How do you grip a surface where a few hydrophobic side chains lie scattered among carboxylates? That is the problem at this site on the glycine cleavage system H protein. A binder has to cover exposed valines and phenylalanines on strands and loops while leaving the surrounding acidic groups either solvated or paired.

Target sequence: MTEIYFSKDHEWIKVDGDEGTVGITTHAQEQLGDVVFVELPEVDAEFAKGDEVAVVESVKAASEIYAPVSGTIIAVNEVLGEEPGKVNASPEDDGWFFKIKINDKGDLSDLMGEDAYKDLTSD

The starting design, a 65-residue minibinder: SDAEAYERLRELARAEGMPEEEQMEKLRAFAERAPARRERRRRDRQRALERRLGLGPAARRRRAR

Predicted complex (target, then binder):
């Protein structure tokens, strides 16, 4: 069973057991504009919640992607090196950035669900 | 690659009708971030290597008292 959470920095994490898949929301990619480069973390690297894990660079800006939970990187979406525009085309699905093994699922408690995130970004 | 990303930025900035001065500013900024991109990549590889070898933050904390 997969659950989805959102950060105030417009990252999403889809959690299945102890594994999370992380990317940026449709709202975030709309604000960034056309993505030209994505810097992904190294597999096996360990991060604390709130650490800078990845960087997305667009026509408009460069922005950091922060770890929504502490954990260890178990996979990265290599396709973004070849096709960074995948972030724009499918931000909440095929445009995922990395997968993380979650150290403590208690880190999810201060993230938002879909309704709270929708309220944050509405109107 | 950085070269492919630079060219993509040039094309997209031009397609958006961005003023030439702004286009050059964005391209310069992208190029100027290259050292930081290389340094971040090196740091991540070091973190990963240290974890695989048992030399990561947890191991360091056990030694530092």
């Amino acid at each position: 069973m997969t659950e989805i959470y959102f950060s105030k920095d417009h990252e999403w994490i889809k959690v299945d057991g102890d594994e999370g898949t992380v990317g940026i929301t449709t709202h975030a990619q709309e604000q960034l504009g056309d993505v030209v480069f994505v810097e992904l973390p190294e597999v096996d690297a360990e991060f604390a919640k709130g650490d800078e894990v990845a960087v997305v660079e667009s026509v408009k800006a460069a922005s950091e992607i922060y770890a929504p939970v502490s954990g260890t990187i178990i996979a990265v979406n290599e396709v973004l090196g070849e096709e960074p525009g995948k972030v724009n085309a499918s931000p909440e699905d095929d445009g995922w950035f990395f997968k993380i093994k979650i150290n403590d699922k208690g880190d999810l408690s201060d993230l938002m669900g879909e309704d709270a995130y929708k309220d944050l970004t509405s109107d | 690659s950085d070269a492919e990303a630079y060219e993509r930025l040039r094309e997209l900035a031009r397609a958006e009708g961005m003023p030439e001065e702004e286009q050059m500013e964005k391209l310069r900024a992208f190029a100027e971030r290259a050292p930081a991109r290389r340094e971040r990549r090196r740091r991540d590889r070091q973190r990963a290597l240290e974890r695989r070898l048992g030399l990561g933050p947890a191991a360091r904390r056990r030694r530092a008292r």

Every structure and outcome here is a computed prediction, with no experimental check behind it.

At the start, binder helix 1 covers target V36, F37 and V59, while the arginine-rich helix 2 runs past target E57, E39, E52, E42 and D44. Each mutant is built on and compared with the template, meaning the best design so far. Changes always refer to binder positions.

## Mutant 1: R8M+R40N+R41H

R8M+R40N+R41H is expected to hurt. In the template, binder R8 lies against target V36 and P84, and binder R40 forms salt bridges with target E39 and E52. The mutant has no reliable bound pose. Asparagine is short and neutral, so losing those bridges is a plausible cause, though the three changes cannot be separated.

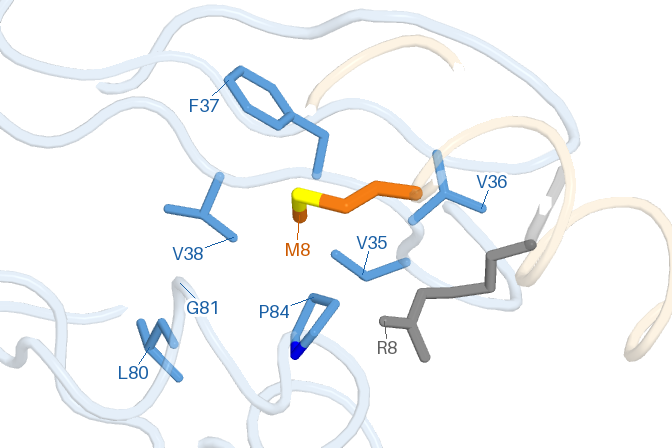
R8M overlaid on the template's pose near target V36, F37 and P84, with the old side chain gray, the new one orange and target residues blue. Throughout, dashed lines are the polar contacts of just the one model drawn; the text goes by what most predictions agree on, which may be fewer bonds.

## Mutant 2: R37K+R45P+R52D

R37K+R45P+R52D should also hurt. The three binder arginines pair with target E57, E42 and D44, respectively, and without them the placement becomes uncertain. Lysine keeps its charge, but proline may disrupt helix 2, and the new aspartate would face an acidic residue.

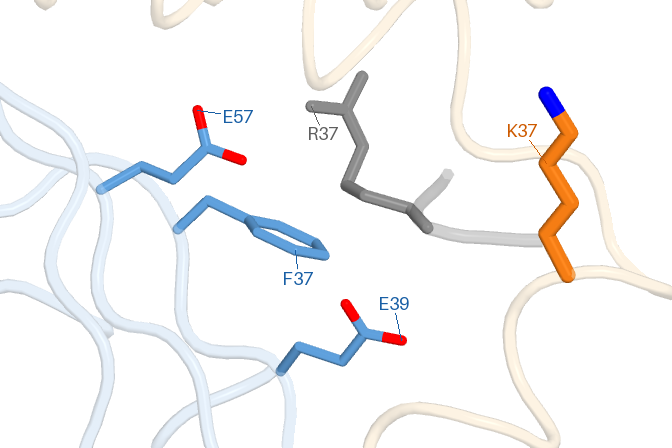
R37K laid onto the template's pose, beside target F37, E39 and E57.

## Mutant 3: R41F

R41F is expected to make little difference, so it is not kept. Binder R41 only grazes target E39, and the phenylalanine likewise just brushes target E39 and E42. Elsewhere, binder R40 gains packing against target E52, while binder R45 loses its salt bridge to target E42. Position 41 looks peripheral.

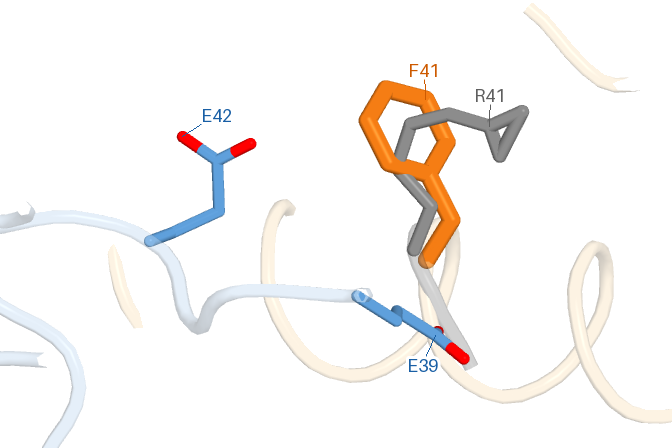
R41F beside target E39 and E42.

## Mutant 4: D2P+R8F+R33L

The prediction for D2P+R8F+R33L is that it hurts. Binder D2 hardly reaches target F37, but binder R33 pairs with target E57 and rests on target A62. Leucine cannot replace that charge, which may be part of why no convincing complex emerges.

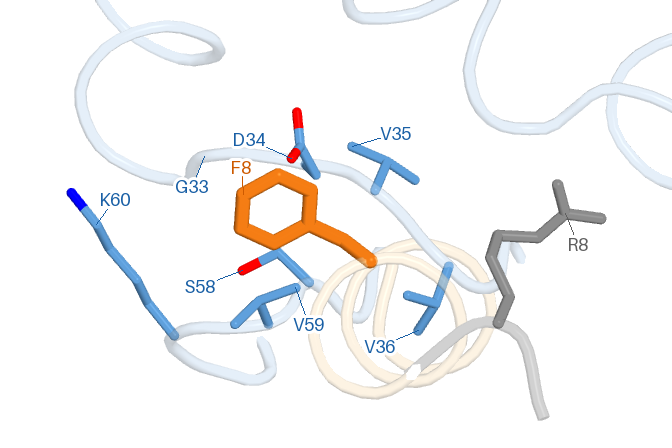
R8F superimposed on the template's pose, near target D34, V36 and V59.

## Mutant 5: R8W+R52H+P57H

Together, R8W+R52H+P57H are expected to hurt. Binder R52 normally hydrogen-bonds to the backbone of target V43 and pairs with target D44, a double role that a shorter, mostly neutral histidine would struggle to fill. Tryptophan may also fit poorly by target V36 and P84, but the pose is too uncertain to tell.

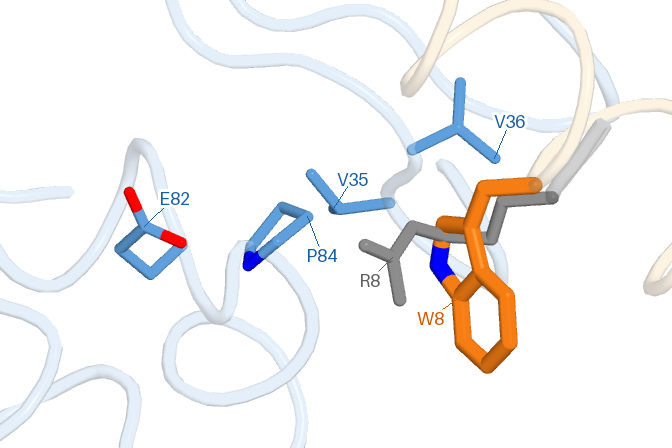
R8W with target V35, V36, E82 and P84.

## Mutant 6: R51A

R51A is expected to help, and it becomes the template. The arginine's hydrogen bond and packing with target T72 give way to alanine resting against target E46, and binder R45 loses its bridge to target E42. These contacts do not readily explain the gain. Perhaps a small, helix-favoring residue seats this end of helix 2 more comfortably.

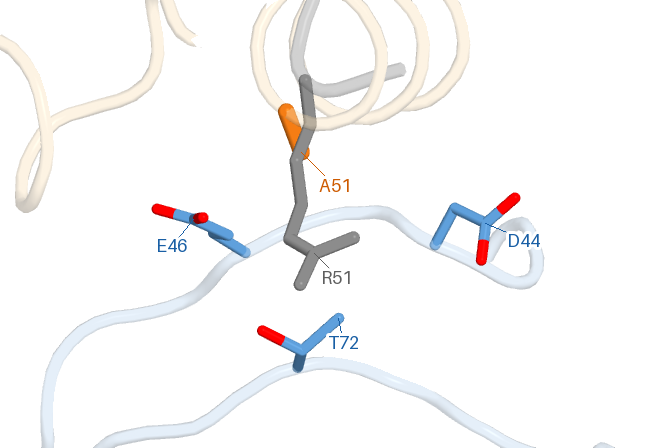
R51A among target D44, E46 and T72.

## Mutant 7: L9I+D44F+A48F

L9I+D44F+A48F is predicted to hurt. Binder I9 keeps target V36 but loses V59. Binder F44 shifts from target E42 to E39, E52, V53 and A54, while binder F48 trades target D44 and A45 for E42. Other contacts rearrange too, and binder K26 loses its hydrogen bond to the target K60 backbone. The rings may be covering carboxylates without compensating for the water they displace.

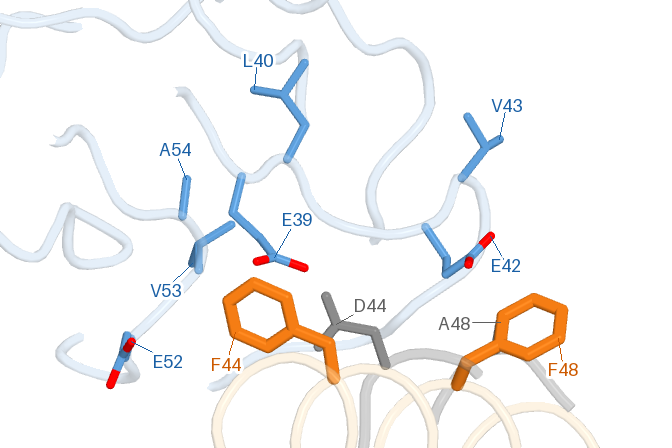
D44F and A48F near target E39, E42, E52, V53 and A54.

## Mutant 8: R33Y+R41K

Expect R33Y+R41K to hurt badly. Tyrosine cannot reproduce the salt bridge from binder R33 to target E57, and no dependable pose remains. Since position 41 tolerates phenylalanine and lysine is a mild replacement, R33Y is the likelier culprit, although it is not tested alone.

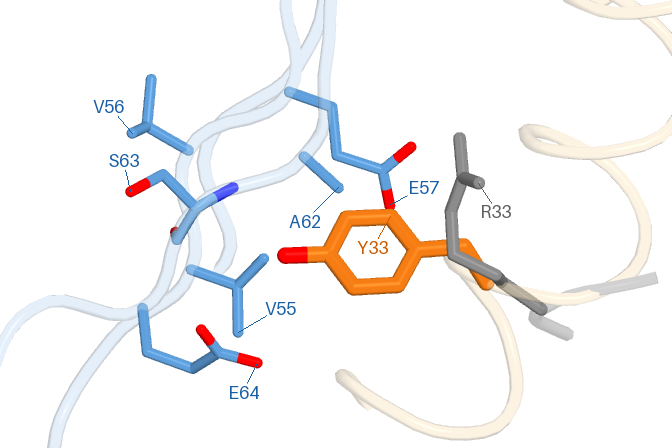
R33Y placed on the template's pose, with target V55, E57 and A62.

## Mutant 9: L12P+D44N+A48Q

L12P+D44N+A48Q should hurt. In the template, binder L12 covers target D34 and V59, while binder D44 and A48 sit along target E42, D44 and A45. The mutant cannot be placed reliably. Proline inside helix 1 is a natural suspect because it removes a backbone hydrogen-bond donor.

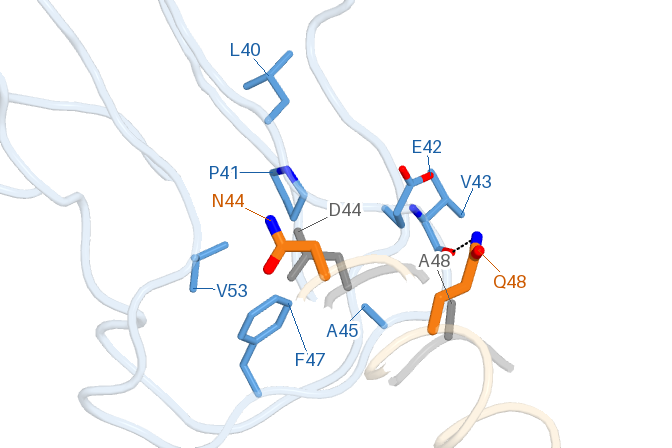
A48Q and D44N near target P41, E42, A45 and F47.

## Mutant 10: M18R+R41A+A51L

M18R+R41A+A51L is expected to hurt a great deal. Binder M18 and R41 make only glancing contacts, with target V59 and E39, and binder A51 sits against target E46. That hardly explains the loss of a clear pose, though leucine being too bulky would fit the earlier preference for alanine over arginine at 51.

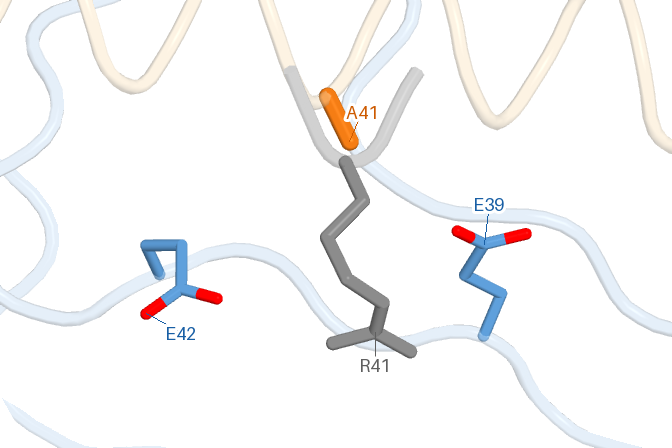
R41A overlaid on the template's pose beside target E39 and E42.

## Mutant 11: R8V+R41P+R52I

R8V+R41P+R52I is likewise predicted to hurt severely. Valine cannot supply the hydrogen bond from binder R8's side chain position toward the target V36 backbone, and isoleucine cannot pair with target D44 as binder R52 does. With a proline in helix 2 as well, the uncertain pose has several possible causes.

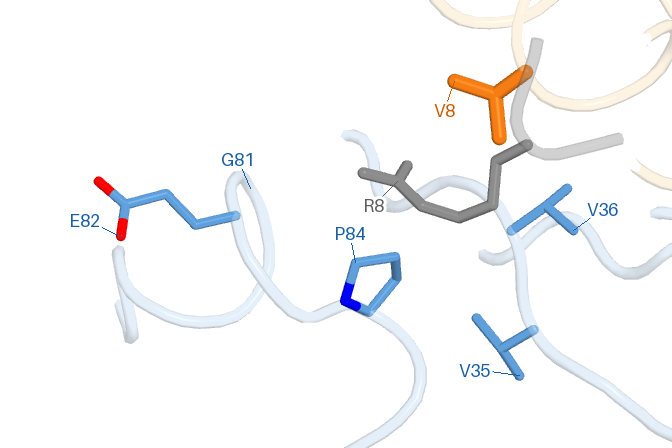
R8V with target V36, E82 and P84.

## Mutant 12: D44T+A58R+R60L

D44T+A58R+R60L is expected to help greatly, and all three changes enter the template. Binder D44 merely lies against target E42, whereas T44 contacts target P41 and E42 and hydrogen-bonds to the E42 backbone. Binder R58 only skims the target, and position 60 makes no lasting contact before or after.

Binder R8 and R52 gain hydrogen bonds to the backbones of target E82 and V43, while target E39 loses its packing with binder R37 and its bridge to binder R40. Replacing a carboxylate beside an acidic loop with a small polar group is an attractive explanation, but the credit belongs to the set.

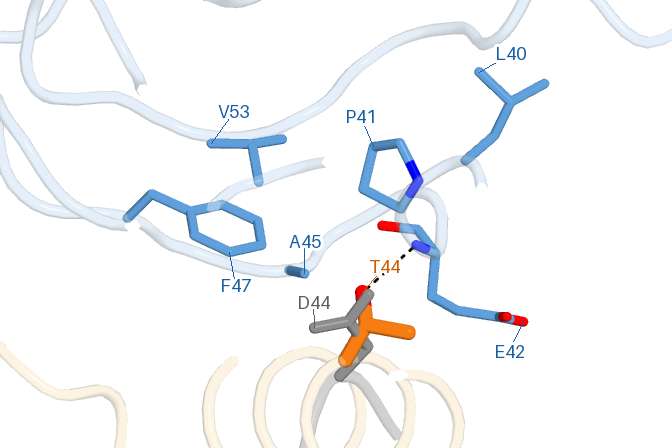
D44T beside target L40, P41 and E42.

## Mutant 13: T44R+R58G

T44R+R58G should hurt substantially. Binder R44 leaves target P41 and E42 to form salt bridges with target E39 and E52 and a hydrogen bond to the V53 backbone. Meanwhile, binder G58 has no stable contact, binder R47 loses target A45, and binder R52 loses its bond to target V43. New salt bridges apparently do not make up for a looser fit farther along the helix, and glycine may also weaken helix 3.

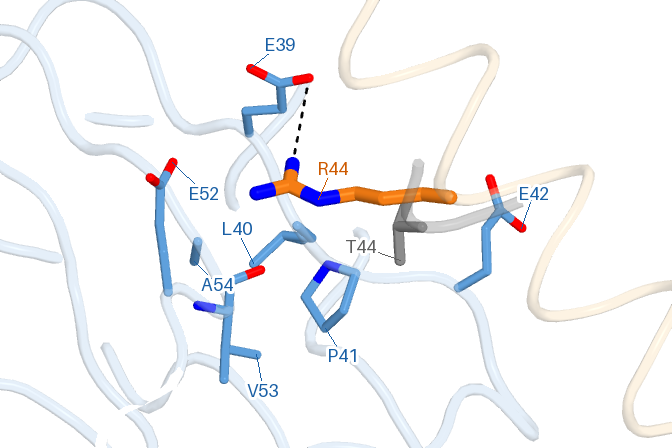
T44R among target E39, P41, E42, E52 and V53.

## Mutant 14: A5G+G56S

A5G+G56S is predicted to help, and both changes are carried forward. Binder position 5 gives up its packing on target F37 and now just brushes V36. In the binder's loop, S56 turns a marginal contact with target E46 into a hydrogen bond. That bond may outweigh the lost packing, but neither change is isolated.

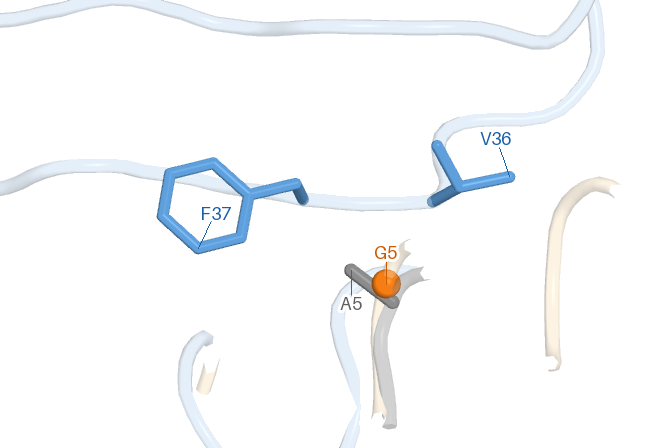
A5G next to target V36 and F37.

## Mutant 15: D2E+L12A+A36Q

D2E+L12A+A36Q should help too, making it the new template. The longer binder E2 now rests on target F37, binder A12 keeps leucine's contacts with target D34 and V59, and position 36 stays off the interface. Target E39 regains packing with binder R37 but loses its packing and salt bridge with binder R41. Better coverage of target F37 may contribute to the gain.

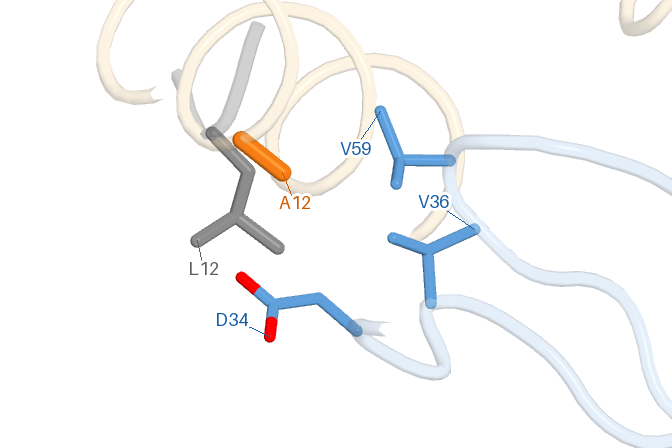
L12A with target D34, V36 and V59.

## Mutant 16: R33E+R47I

R33E+R47I is expected to hurt sharply. The first change puts a negative charge where binder R33 pairs with target E57. The second removes an arginine that lies across target A45 and F47, bonds to the E46 backbone and pairs with D51. Either could account for the lack of a trustworthy pose.

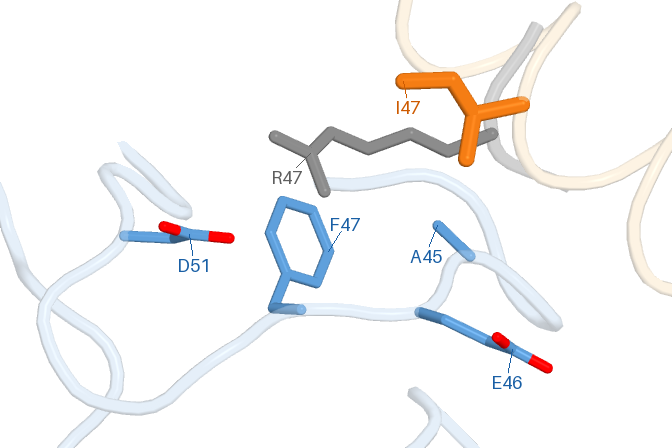
R47I beside target A45, E46, F47 and D51.

## Mutant 17: L9Y

On its own, L9Y is predicted to hurt badly. Binder L9 nestles against target V36 and V59, and with tyrosine there the binder has no well-defined placement. This small hydrophobic patch probably cannot accommodate a rigid ring tipped with a hydroxyl.

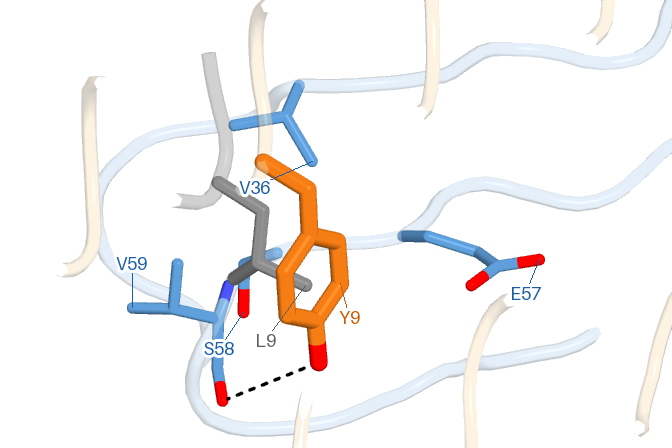
L9Y near target V36, E57, S58 and V59.

## Mutant 18: L9V+R33K+R37E

L9V+R33K+R37E should also hurt severely. Valine may be too short to span target V36 and V59. Of the two binder arginines paired with target E57, one becomes lysine and the other reverses its charge. With no reliable pose, both explanations remain inferences.

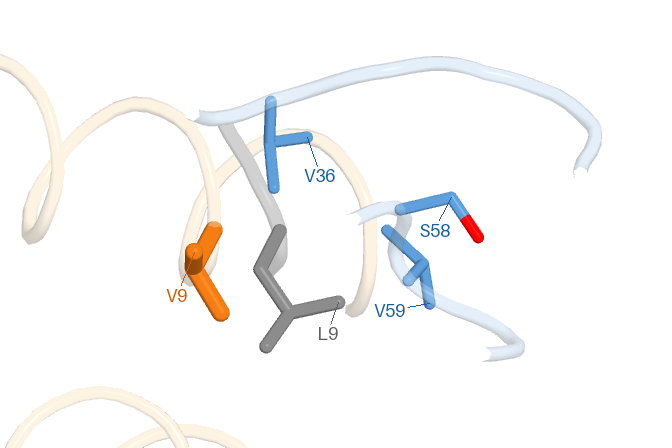
L9V with target V36, S58 and V59.

## Mutant 19: R8Y+R40K+R47Y

R8Y+R40K+R47Y is expected to hurt. Much of the packing survives, but binder Y8 loses the bond to the target V36 backbone, and binder K40 bridges only target E52, dropping E39. Binder Y47 still covers target A45 and F47 but loses the links to target E46 and D51. Binder R41 picks up target E39, while binder R37 and A51 lose packing with target E39 and E46. Arginine's combination of reach and multiple donors seems hard to replace here.

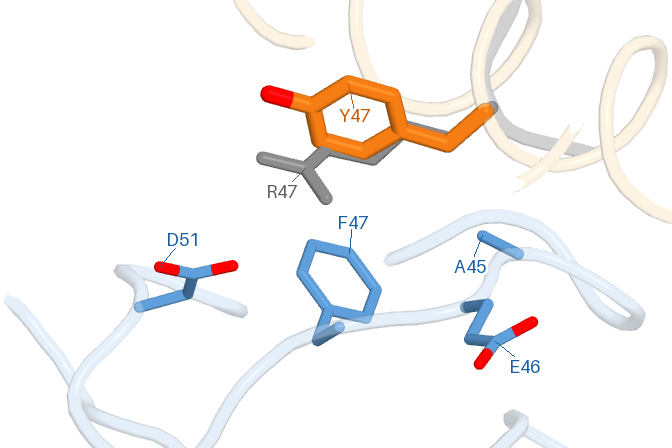
R47Y among target A45, E46, F47 and D51.

## What the target wants

The best design is mutant 15, which carries D2E+A5G+L12A+A36Q+D44T+R51A+G56S+A58R+R60L relative to the start. Together these changes are expected to help greatly, and the interface is modelled with confidence.

Final sequence: SEAEGYERLREAARAEGMPEEEQMEKLRAFAERAPQRRERRRRTRQRALEARLGLSPRALRRRAR

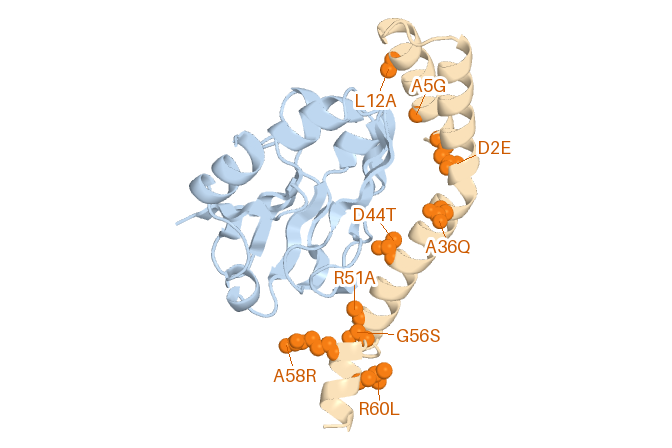
The final complex, with the target pale blue, the binder pale orange and side chains that differ from the start shown as orange spheres.

The predictions favor leucine at binder position 9, against target V36 and V59, with alanine sufficient at 12. Binder E2 and F30 cover target F37. Around this patch, they favor keeping arginines that both pack and make polar contacts: binder R8 at the target V36 and E82 backbones, R33 and R37 at target E57, R40 at target E39 and E52, R47 at target E46 and D51, and R52 at target V43 and D44. The evidence for these arginines comes from combined changes, so their individual importance is uncertain.

Along the target stretch from P41 to E46, the favored binder side chains are small: threonine at 44, alanine at 48 and 51, and serine at 56. The predictions argue against bulky residues at 44, 48 and 51, tyrosine at 9, prolines within the interface helices, and acidic replacements for the paired arginines. Extra positive charge is not automatically useful, even on this acidic surface, and appears to help only where the side chain also fits.